A nanobody against the Mu-like prophage FluMu protein gp41

The binder covers one face of a helix and part of a strand on the target, Mu-like prophage FluMu protein gp41 from Betaproteobacteria. This surface mixes leucines and alanines with charged residues.

Target sequence, possibly one domain of the protein: MNETIKGELKYGVEFPAGSEQYHYDFEMRLGTVEDHIDVYERPDILGGGVSNMRVNTALLALCLVSLGTVPTESITPELLGSAVSDDFDLLQAAQDALKKKRLRPKPESGSAKSDSQPPSSDSTESGKSDSAA

Starting nanobody: EVQLVESGGGLVQTGGSLRLSCTASGSIFSFNTIGWYRQVPGTQYELVAGILLGYMYVYEDSVKGRFTISRDNAKNTLYLQMNSLKPEDTGMYYCAGGRSNDDFDSWGQGTQVTVSS

Modelled complex:
């Protein structure tokens, strides 16, 4: 189990619909490639023609460990689709903060720069013909 | 690119206090996320405290009630007030921030905090 971030939504999400019961407290885990696969295999996404926002909303819903007292099975992309956009941005910021925990550890603090160990995992050599299957 | 520079670390006795500062070369309020991470070198980073979207304050459970993150608009500076320090708080503390979900992150170079028994 990966570490999580606990936070509070600013405007909250109503559940059940029409109840005027708003949920604010959340716990978020870091999304994985497997979570993305699960999202892309959803019937409403698999056929294509959907926006990145639709996909990202589904991913965030999958990564919420909890949202107030909403039952886990009711934390759905449709529910998060009812959130104010500021709260969507907050959930995304929680993902970004979680990603920093997974950066390559530094062996020592120090000098201004090191060319040998970039903080990103995107060190891909281009120009060679490697097919990904 | 906004550069971040940490200061204020040092050696302190158990139960003591330190205040870390992080000064930015640009607006610190332009970050969607900004906060303090710590590590023992060669280990994973721990998010100590953070401010998300300028209003959501998050703290690692073991520092809640002891540490306070804050910002000073006029000085373009992020602070971490650390009280009731324990030996397990020993580590390198980094100021880090990102402007958007997809933008390049900024890291400081770190400031060492050592808490002696």
């Amino acid at each position: 189990m990966n570490e999580t971030i606990k936070g509070e939504l600013k405007y909250g999400v109503e559940f059940p619909a029409g109840s005027e019961q708003y949920h604010y407290d959340f716990e978020m885990r870091l999304g994985t490639v497997e979570d993305h696969i699960d999202v892309y295999e959803r019937p409403d996404i698999l056929g294509g023609g959907v926006s990145n926002m639709r996909v990202n909303t589904a991913l965030l819903a999958l990564c919420l460990v909890s949202l107030g007292t909403v039952p886990t099975e009711s934390i759905t992309p449709e529910l998060l689709g009812s959130a104010v956009s500021d709260d969507f941005d907050l959930l995304q910021a929680a993902q970004d903060a979680l990603k920093k925990k997974r950066l390559r550890p530094k062996p020592e603090s120090g000098s201004a720069k090191s060319d040998s160990q970039p903080p990103s995992s995107d060190s891909t050599e281009s120009g060679k013909s490697d097919s990904a299957a | 690119e906004v550069q971040l520079v940490e200061s204020g670390g040092g050696l302190v006795q158990t139960g003591g206090s330190l205040r870390l500062s992080c000064t930015a070369s640009g607006s610190i309020f332009s970050f969607n996320t900004i906060g303090w991470y710590r590590q023992v070198p060669g280990t994973q980073y721990e998010l100590v405290a953070g401010i998300l979207l300028g209003y959501m304050y998050v703290y690692e459970d073991s520092v809640k009630g002891r540490f306070t993150i804050s910002r000073d608009n006029a000085k373009n500076t992020l602070y971490l007030q650390m009280n009731s320090l324990k030996p397990e708080d020993t580590g390198m503390y980094y100021c880090a921030g990102g402007r958007s979900n997809d933008d390049f992150d900024s890291w400081g170079q770190g400031t060492q905090v050592t808490v002696s028994s």

All structures and effects on binding here are computed predictions, not measurements. Numbering runs sequentially along each chain, without an antibody scheme. Each candidate mutates the parent, the best nanobody so far, and is compared with it.

1. Q: Are leucine 52 to threonine, valine 58 to aspartate and alanine 96 to leucine a predicted upgrade over the parent? A: No, a downgrade. In the parent, Leu52 rests on target Leu90, Ala93 and Ala94, Val58 on target Ile5, and Ala96 on target Lys100. The candidate cannot be placed reliably. Polar groups against greasy surfaces may be costly, but no mutation is tested alone.

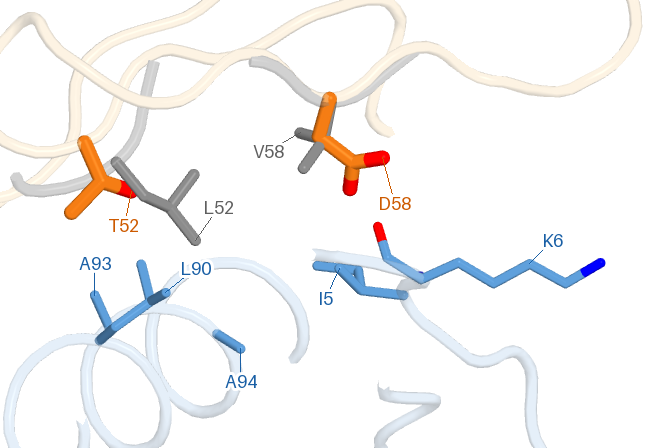
Leucine 52 to threonine and valine 58 to aspartate near target Ile5, Leu90 and Ala93, with old side chains gray, new ones orange and target residues blue. Here and below, any dashes link polar atoms that lie close in one sampled model; a bond that most other predictions lack is treated as absent in the text.

2. Q: Does leucine 52 to tyrosine leave predicted affinity intact? A: No, it drops. Leucine fits against target Leu90, Ala93 and Ala94, whereas tyrosine yields no dependable arrangement. A long, rigid ring with a polar tip probably suits this patch of helix poorly.

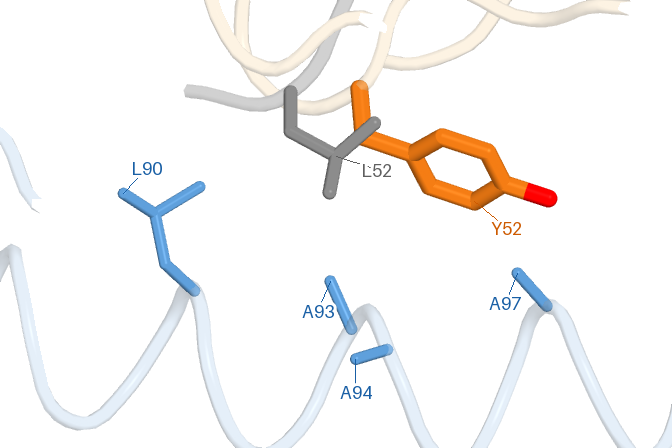
Leucine 52 to tyrosine beside target Leu90, Ala93 and Ala94.

3. Q: Do threonine 33 to histidine and asparagine 101 to leucine strengthen or weaken the modelled complex? A: They weaken it. The parent's Thr33 only grazes target Ala93 and Lys100, and its Asn101 brushes target Gln92 and Asp96. The candidate's placement is uncertain, and such light contacts do not explain the loss.

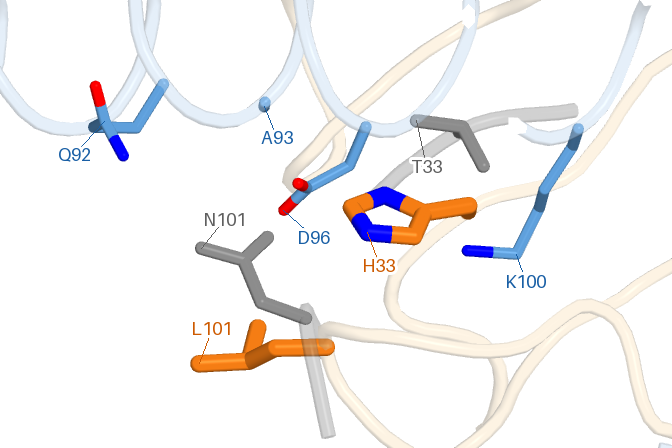
Threonine 33 to histidine and asparagine 101 to leucine near target Gln92, Ala93, Asp96 and Lys100.

4. Q: After methionine 56 to serine and valine 58 to isoleucine, is binding predicted to be more or less avid? A: More avid, it seems. Ser56 gives up methionine's contacts with target Gly7 and Glu8 but keeps Leu90. Ile58 sits on target Ile5 as valine did, and the binder's Leu47 gains target Lys101. Less crowding at 56 or fuller hydrophobic packing at 58 could be responsible. Both mutations enter the parent.

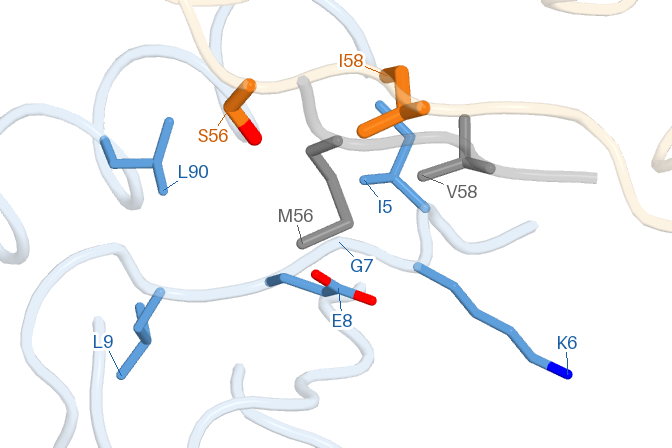
Methionine 56 to serine and valine 58 to isoleucine near target Ile5, Gly7, Glu8 and Leu90.

5. Q: Are threonine 33 to alanine and tyrosine 55 to histidine an expected upgrade? A: No, a large downgrade. In this parent, Thr33 lies against target Ala93 and Asp96 and hydrogen-bonds to the latter, while Tyr55 leans on target Lys10. No trustworthy complex emerges. Both replacements are smaller, so either might sacrifice useful packing.

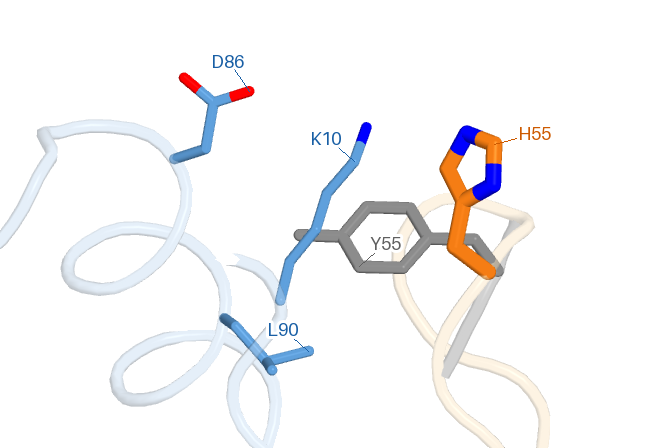
Tyrosine 55 to histidine near target Lys10, Asp86 and Leu90.

6. Q: Does threonine 33 to valine leave computed affinity intact? A: No, it actually increases. Valine swaps a hydroxyl for a methyl, losing the hydrogen bond to target Asp96 but packing against Ala93, Asp96 and now Ala97. The binder's Ala96 loses contact with target Lys100. A nonpolar fit against the alanines appears to outweigh the bond. Val33 is carried forward.

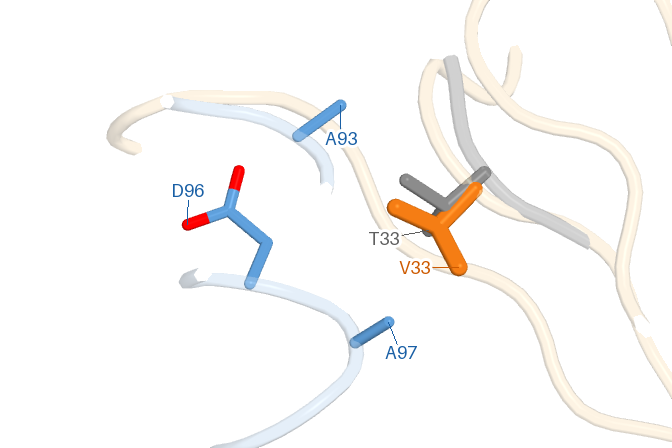
Threonine 33 to valine against target Ala93, Asp96 and Ala97.

7. Q: Do leucine 52 to aspartate, leucine 53 to arginine and isoleucine 58 to valine strengthen or weaken the predicted complex? A: They weaken it greatly. The parent's leucines together cover target Asp89, Leu90, Ala93 and Ala94, and its Ile58 meets target Ile5. The candidate finds no convincing position. Burying charges on a largely hydrophobic patch is a plausible cause, though the mutations cannot be separated.

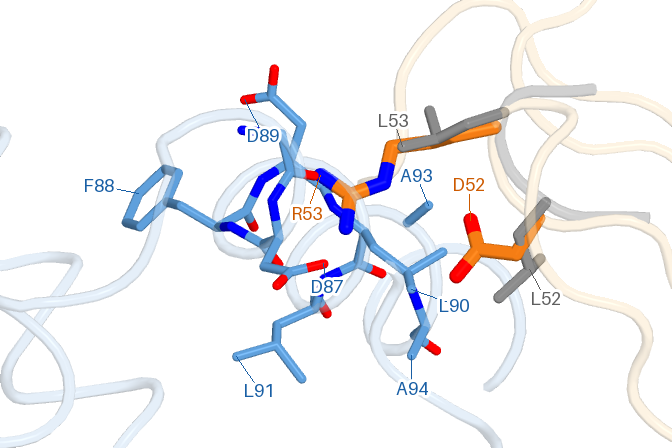
Leucine 52 to aspartate and leucine 53 to arginine near target Asp89, Leu90, Ala93 and Ala94.

8. Q: After leucine 53 to threonine, is modelled binding more or less avid? A: Less avid, it seems. Threonine keeps target Asp89 and Leu90 but no longer reaches Ala93. The binder shifts: its Val33 loses target Ala93, its Leu52 loses target Leu90, and its Asp61 loses target Lys6. A new hydrogen bond from Ser56 to the backbone of target Glu8 apparently cannot replace that packing.

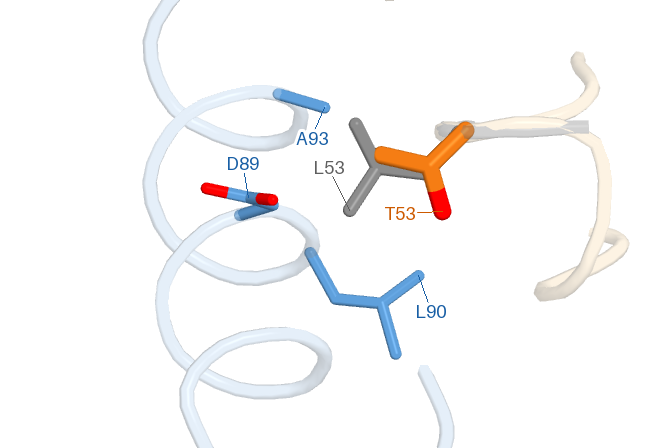
Leucine 53 to threonine beside target Asp89, Leu90 and Ala93.

9. Q: Are leucine 53 to lysine and tyrosine 55 to glycine a predicted upgrade? A: No, a steep downgrade. The parent's Leu53 touches target Asp89, Leu90 and Ala93, and its Tyr55 touches target Lys10. Lysine could in principle pair with Asp89, but no reliable complex appears. Losing either the leucine or the aromatic ring could account for this.

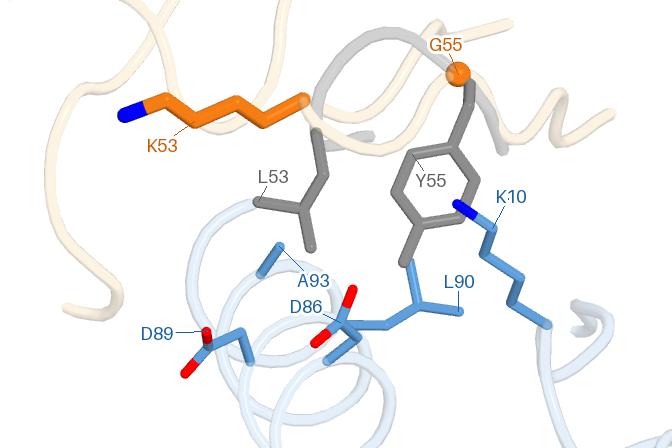
Leucine 53 to lysine and tyrosine 55 to glycine near target Lys10, Asp89, Leu90 and Ala93.

10. Q: Does glycine 98 to serine leave expected affinity intact? A: No, it drops. Glycine scarcely meets target Lys100, while serine hydrogen-bonds to it. The binder moves, and its Ala96 regains target Lys100, but its Tyr37 loses target Lys101 and its Asp61 loses target Lys6. In this parent, the new bond may cost too much elsewhere.

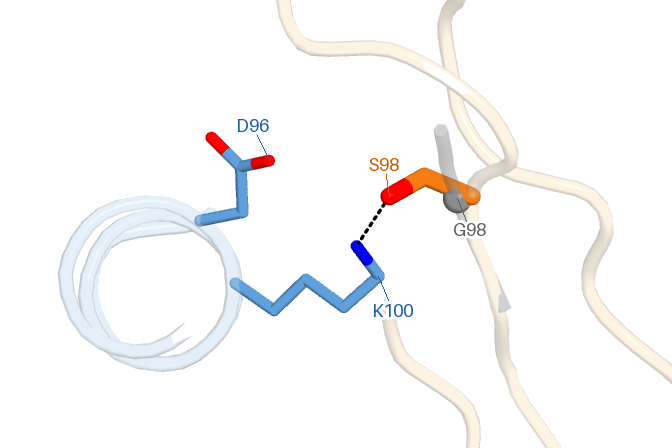
Glycine 98 to serine near target Asp96 and Lys100.

11. Q: Do leucine 53 to tryptophan, tyrosine 55 to serine and glycine 98 to isoleucine strengthen or weaken the computed complex? A: They weaken it sharply. The parent holds the target helix with Leu53, touches target Lys10 with Tyr55 and grazes target Lys100 with Gly98. The candidate's position is unresolved. Added bulk at 53 or 98, or the missing ring at 55, might be the cause.

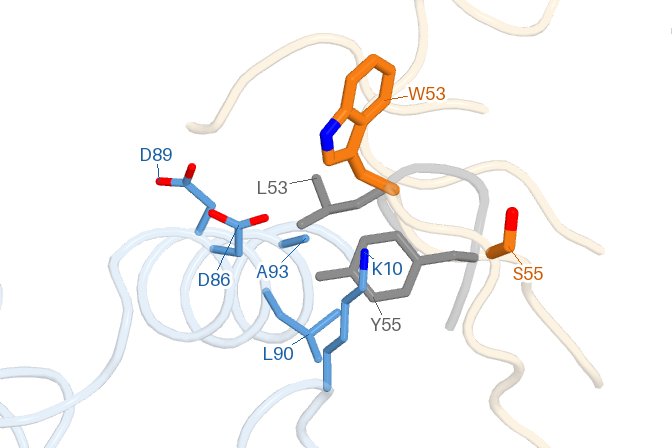
Leucine 53 to tryptophan and tyrosine 55 to serine near target Lys10, Asp89, Leu90 and Ala93.

12. Q: After serine 30 to threonine, is predicted binding more or less avid? A: Apparently neither; it looks about the same. Neither side chain touches the target consistently, which may be why an extra methyl matters little. The binder shifts and its Asn101 gains a backbone hydrogen bond with target Asp96, but the parent stays.

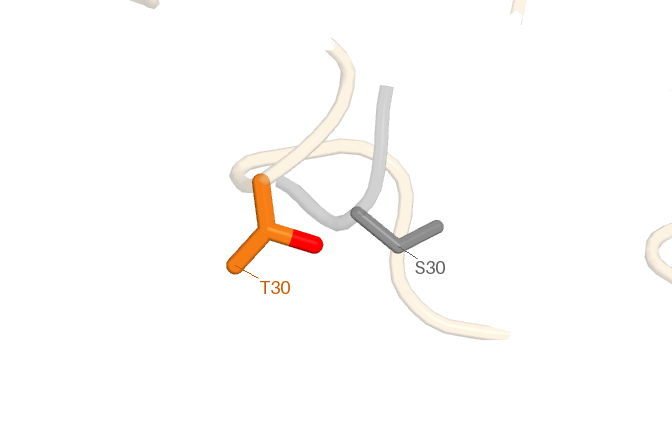
Serine 30 to threonine, with no target residue close enough to draw.

13. Q: Is serine 56 to tyrosine a modelled upgrade? A: No, a large downgrade. Serine tucks against target Leu90, whereas tyrosine leaves the binder without a credible placement. Flexible methionine was also accommodated here, so the space between the target's strand and helix may be too tight for a rigid ring.

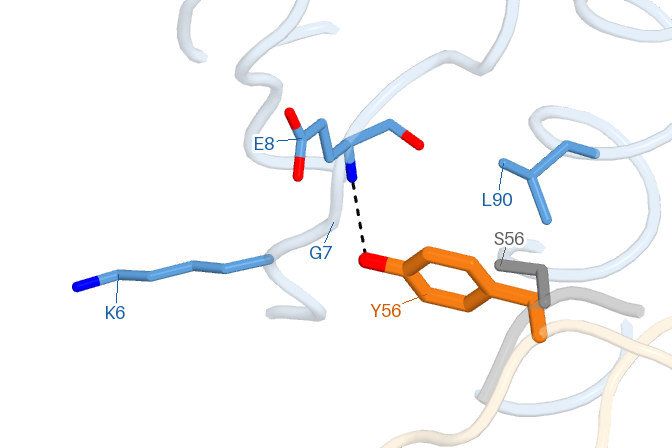
Serine 56 to tyrosine near target Gly7, Glu8 and Leu90.

14. Q: Do glycine 98 to serine, asparagine 101 to serine and phenylalanine 104 to proline leave predicted affinity intact? A: No, it actually rises. The binder shifts, and Ser98 again hydrogen-bonds to target Lys100. Ser101 bonds to target Asp96, where asparagine had no lasting contact. Neither residue at 104 touches the target steadily. Since Ser98 alone was a setback, the gain seems to need one or both companions, perhaps with proline shaping the CDR3 loop. All three join the parent.

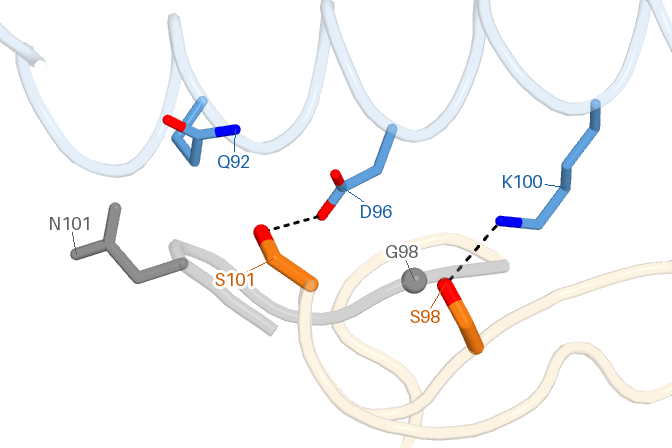
Glycine 98 to serine and asparagine 101 to serine near target Gln92, Asp96 and Lys100.

15. Q: Does aspartate 105 to alanine strengthen or weaken the modelled complex? A: It weakens it. Aspartate lies against target Lys100 and forms a salt bridge with it. Alanine only skims target Lys100, Leu103 and Ser121, and the binder moves. The lost charge pair is the likely reason.

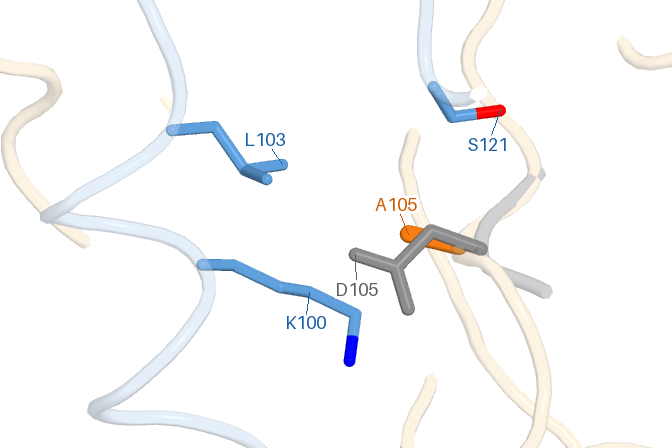
Aspartate 105 to alanine near target Lys100, Leu103 and Ser121.

16. Q: After isoleucine 58 to phenylalanine, glycine 97 to aspartate and serine 101 to glycine, is computed binding more or less avid? A: Much less avid, it seems. The parent's Ile58 packs against target Ile5, its Gly97 grazes target Lys100, and its Ser101 bonds to target Asp96. The candidate cannot be positioned with confidence. Crowding at 58 or 97, or the missing hydroxyl at 101, could contribute.

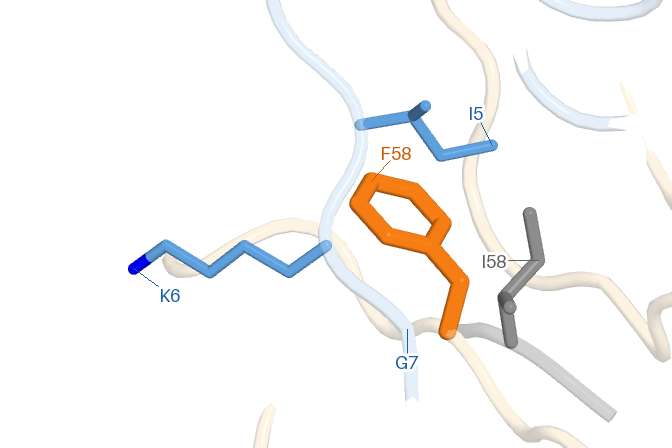
Isoleucine 58 to phenylalanine near target Ile5, Lys6 and Gly7.

17. Q: Is phenylalanine 29 to serine a predicted upgrade? A: Yes, it is an upgrade. Neither residue keeps contact with the target, but the binder shifts and its Val33 gains target Lys100. Direct contacts at 29 do not explain the result; an indirect effect through the CDR1 loop is possible. Ser29 is retained.

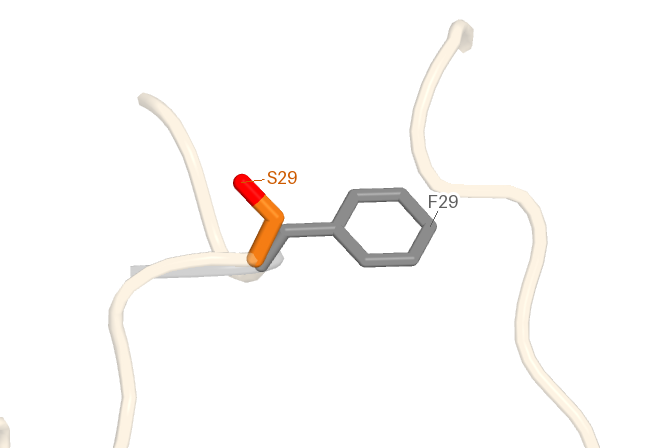
Phenylalanine 29 to serine, with no target residue close enough to draw.

Candidate 17 is the best overall, with a confidently modelled interface and far better predicted binding than the start. It carries Ser29, Val33, Ser56, Ile58, Ser98, Ser101 and Pro104.

Final nanobody: EVQLVESGGGLVQTGGSLRLSCTASGSISSFNVIGWYRQVPGTQYELVAGILLGYSYIYEDSVKGRFTISRDNAKNTLYLQMNSLKPEDTGMYYCAGSRSSDDPDSWGQGTQVTVSS

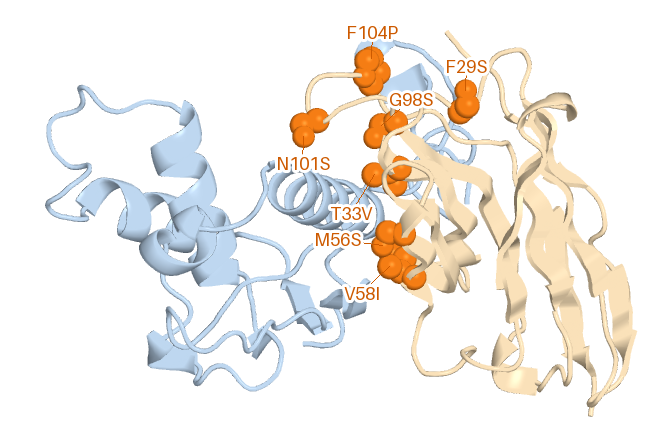
The final complex, with the target pale blue, the binder pale orange and side chains that differ from the start as orange spheres.

The predictions favor medium-sized aliphatic side chains on the target's helix: binder Leu52 and Leu53 over target Leu90 and Ala93, and binder Val33 over target Ala93 and Ala97. Toward the strand, they favor small Ser56 together with Ile58, which meets target Ile5. The binder's Tyr55 rests on target Lys10, though its replacements were never tested alone.

Charged target residues take polar partners. Binder Asp105 forms a salt bridge with target Lys100, and binder Ser98 and Ser101 hydrogen-bond to target Lys100 and Asp96, serines favored as a set with Pro104. The binder's framework, never mutated, adds Asp61 against target Lys6, and Tyr37, Tyr45, Leu47 and Trp107 around target Lys100, Lys101 and Leu103.

The predictions argue against tyrosine at binder positions 52 and 56, threonine at 53, alanine at 105 and Ser98 on its own. Less directly, they discourage charges at 52 and 53, and they give no support to trading hydrophobic packing on the helix for an extra hydrogen bond.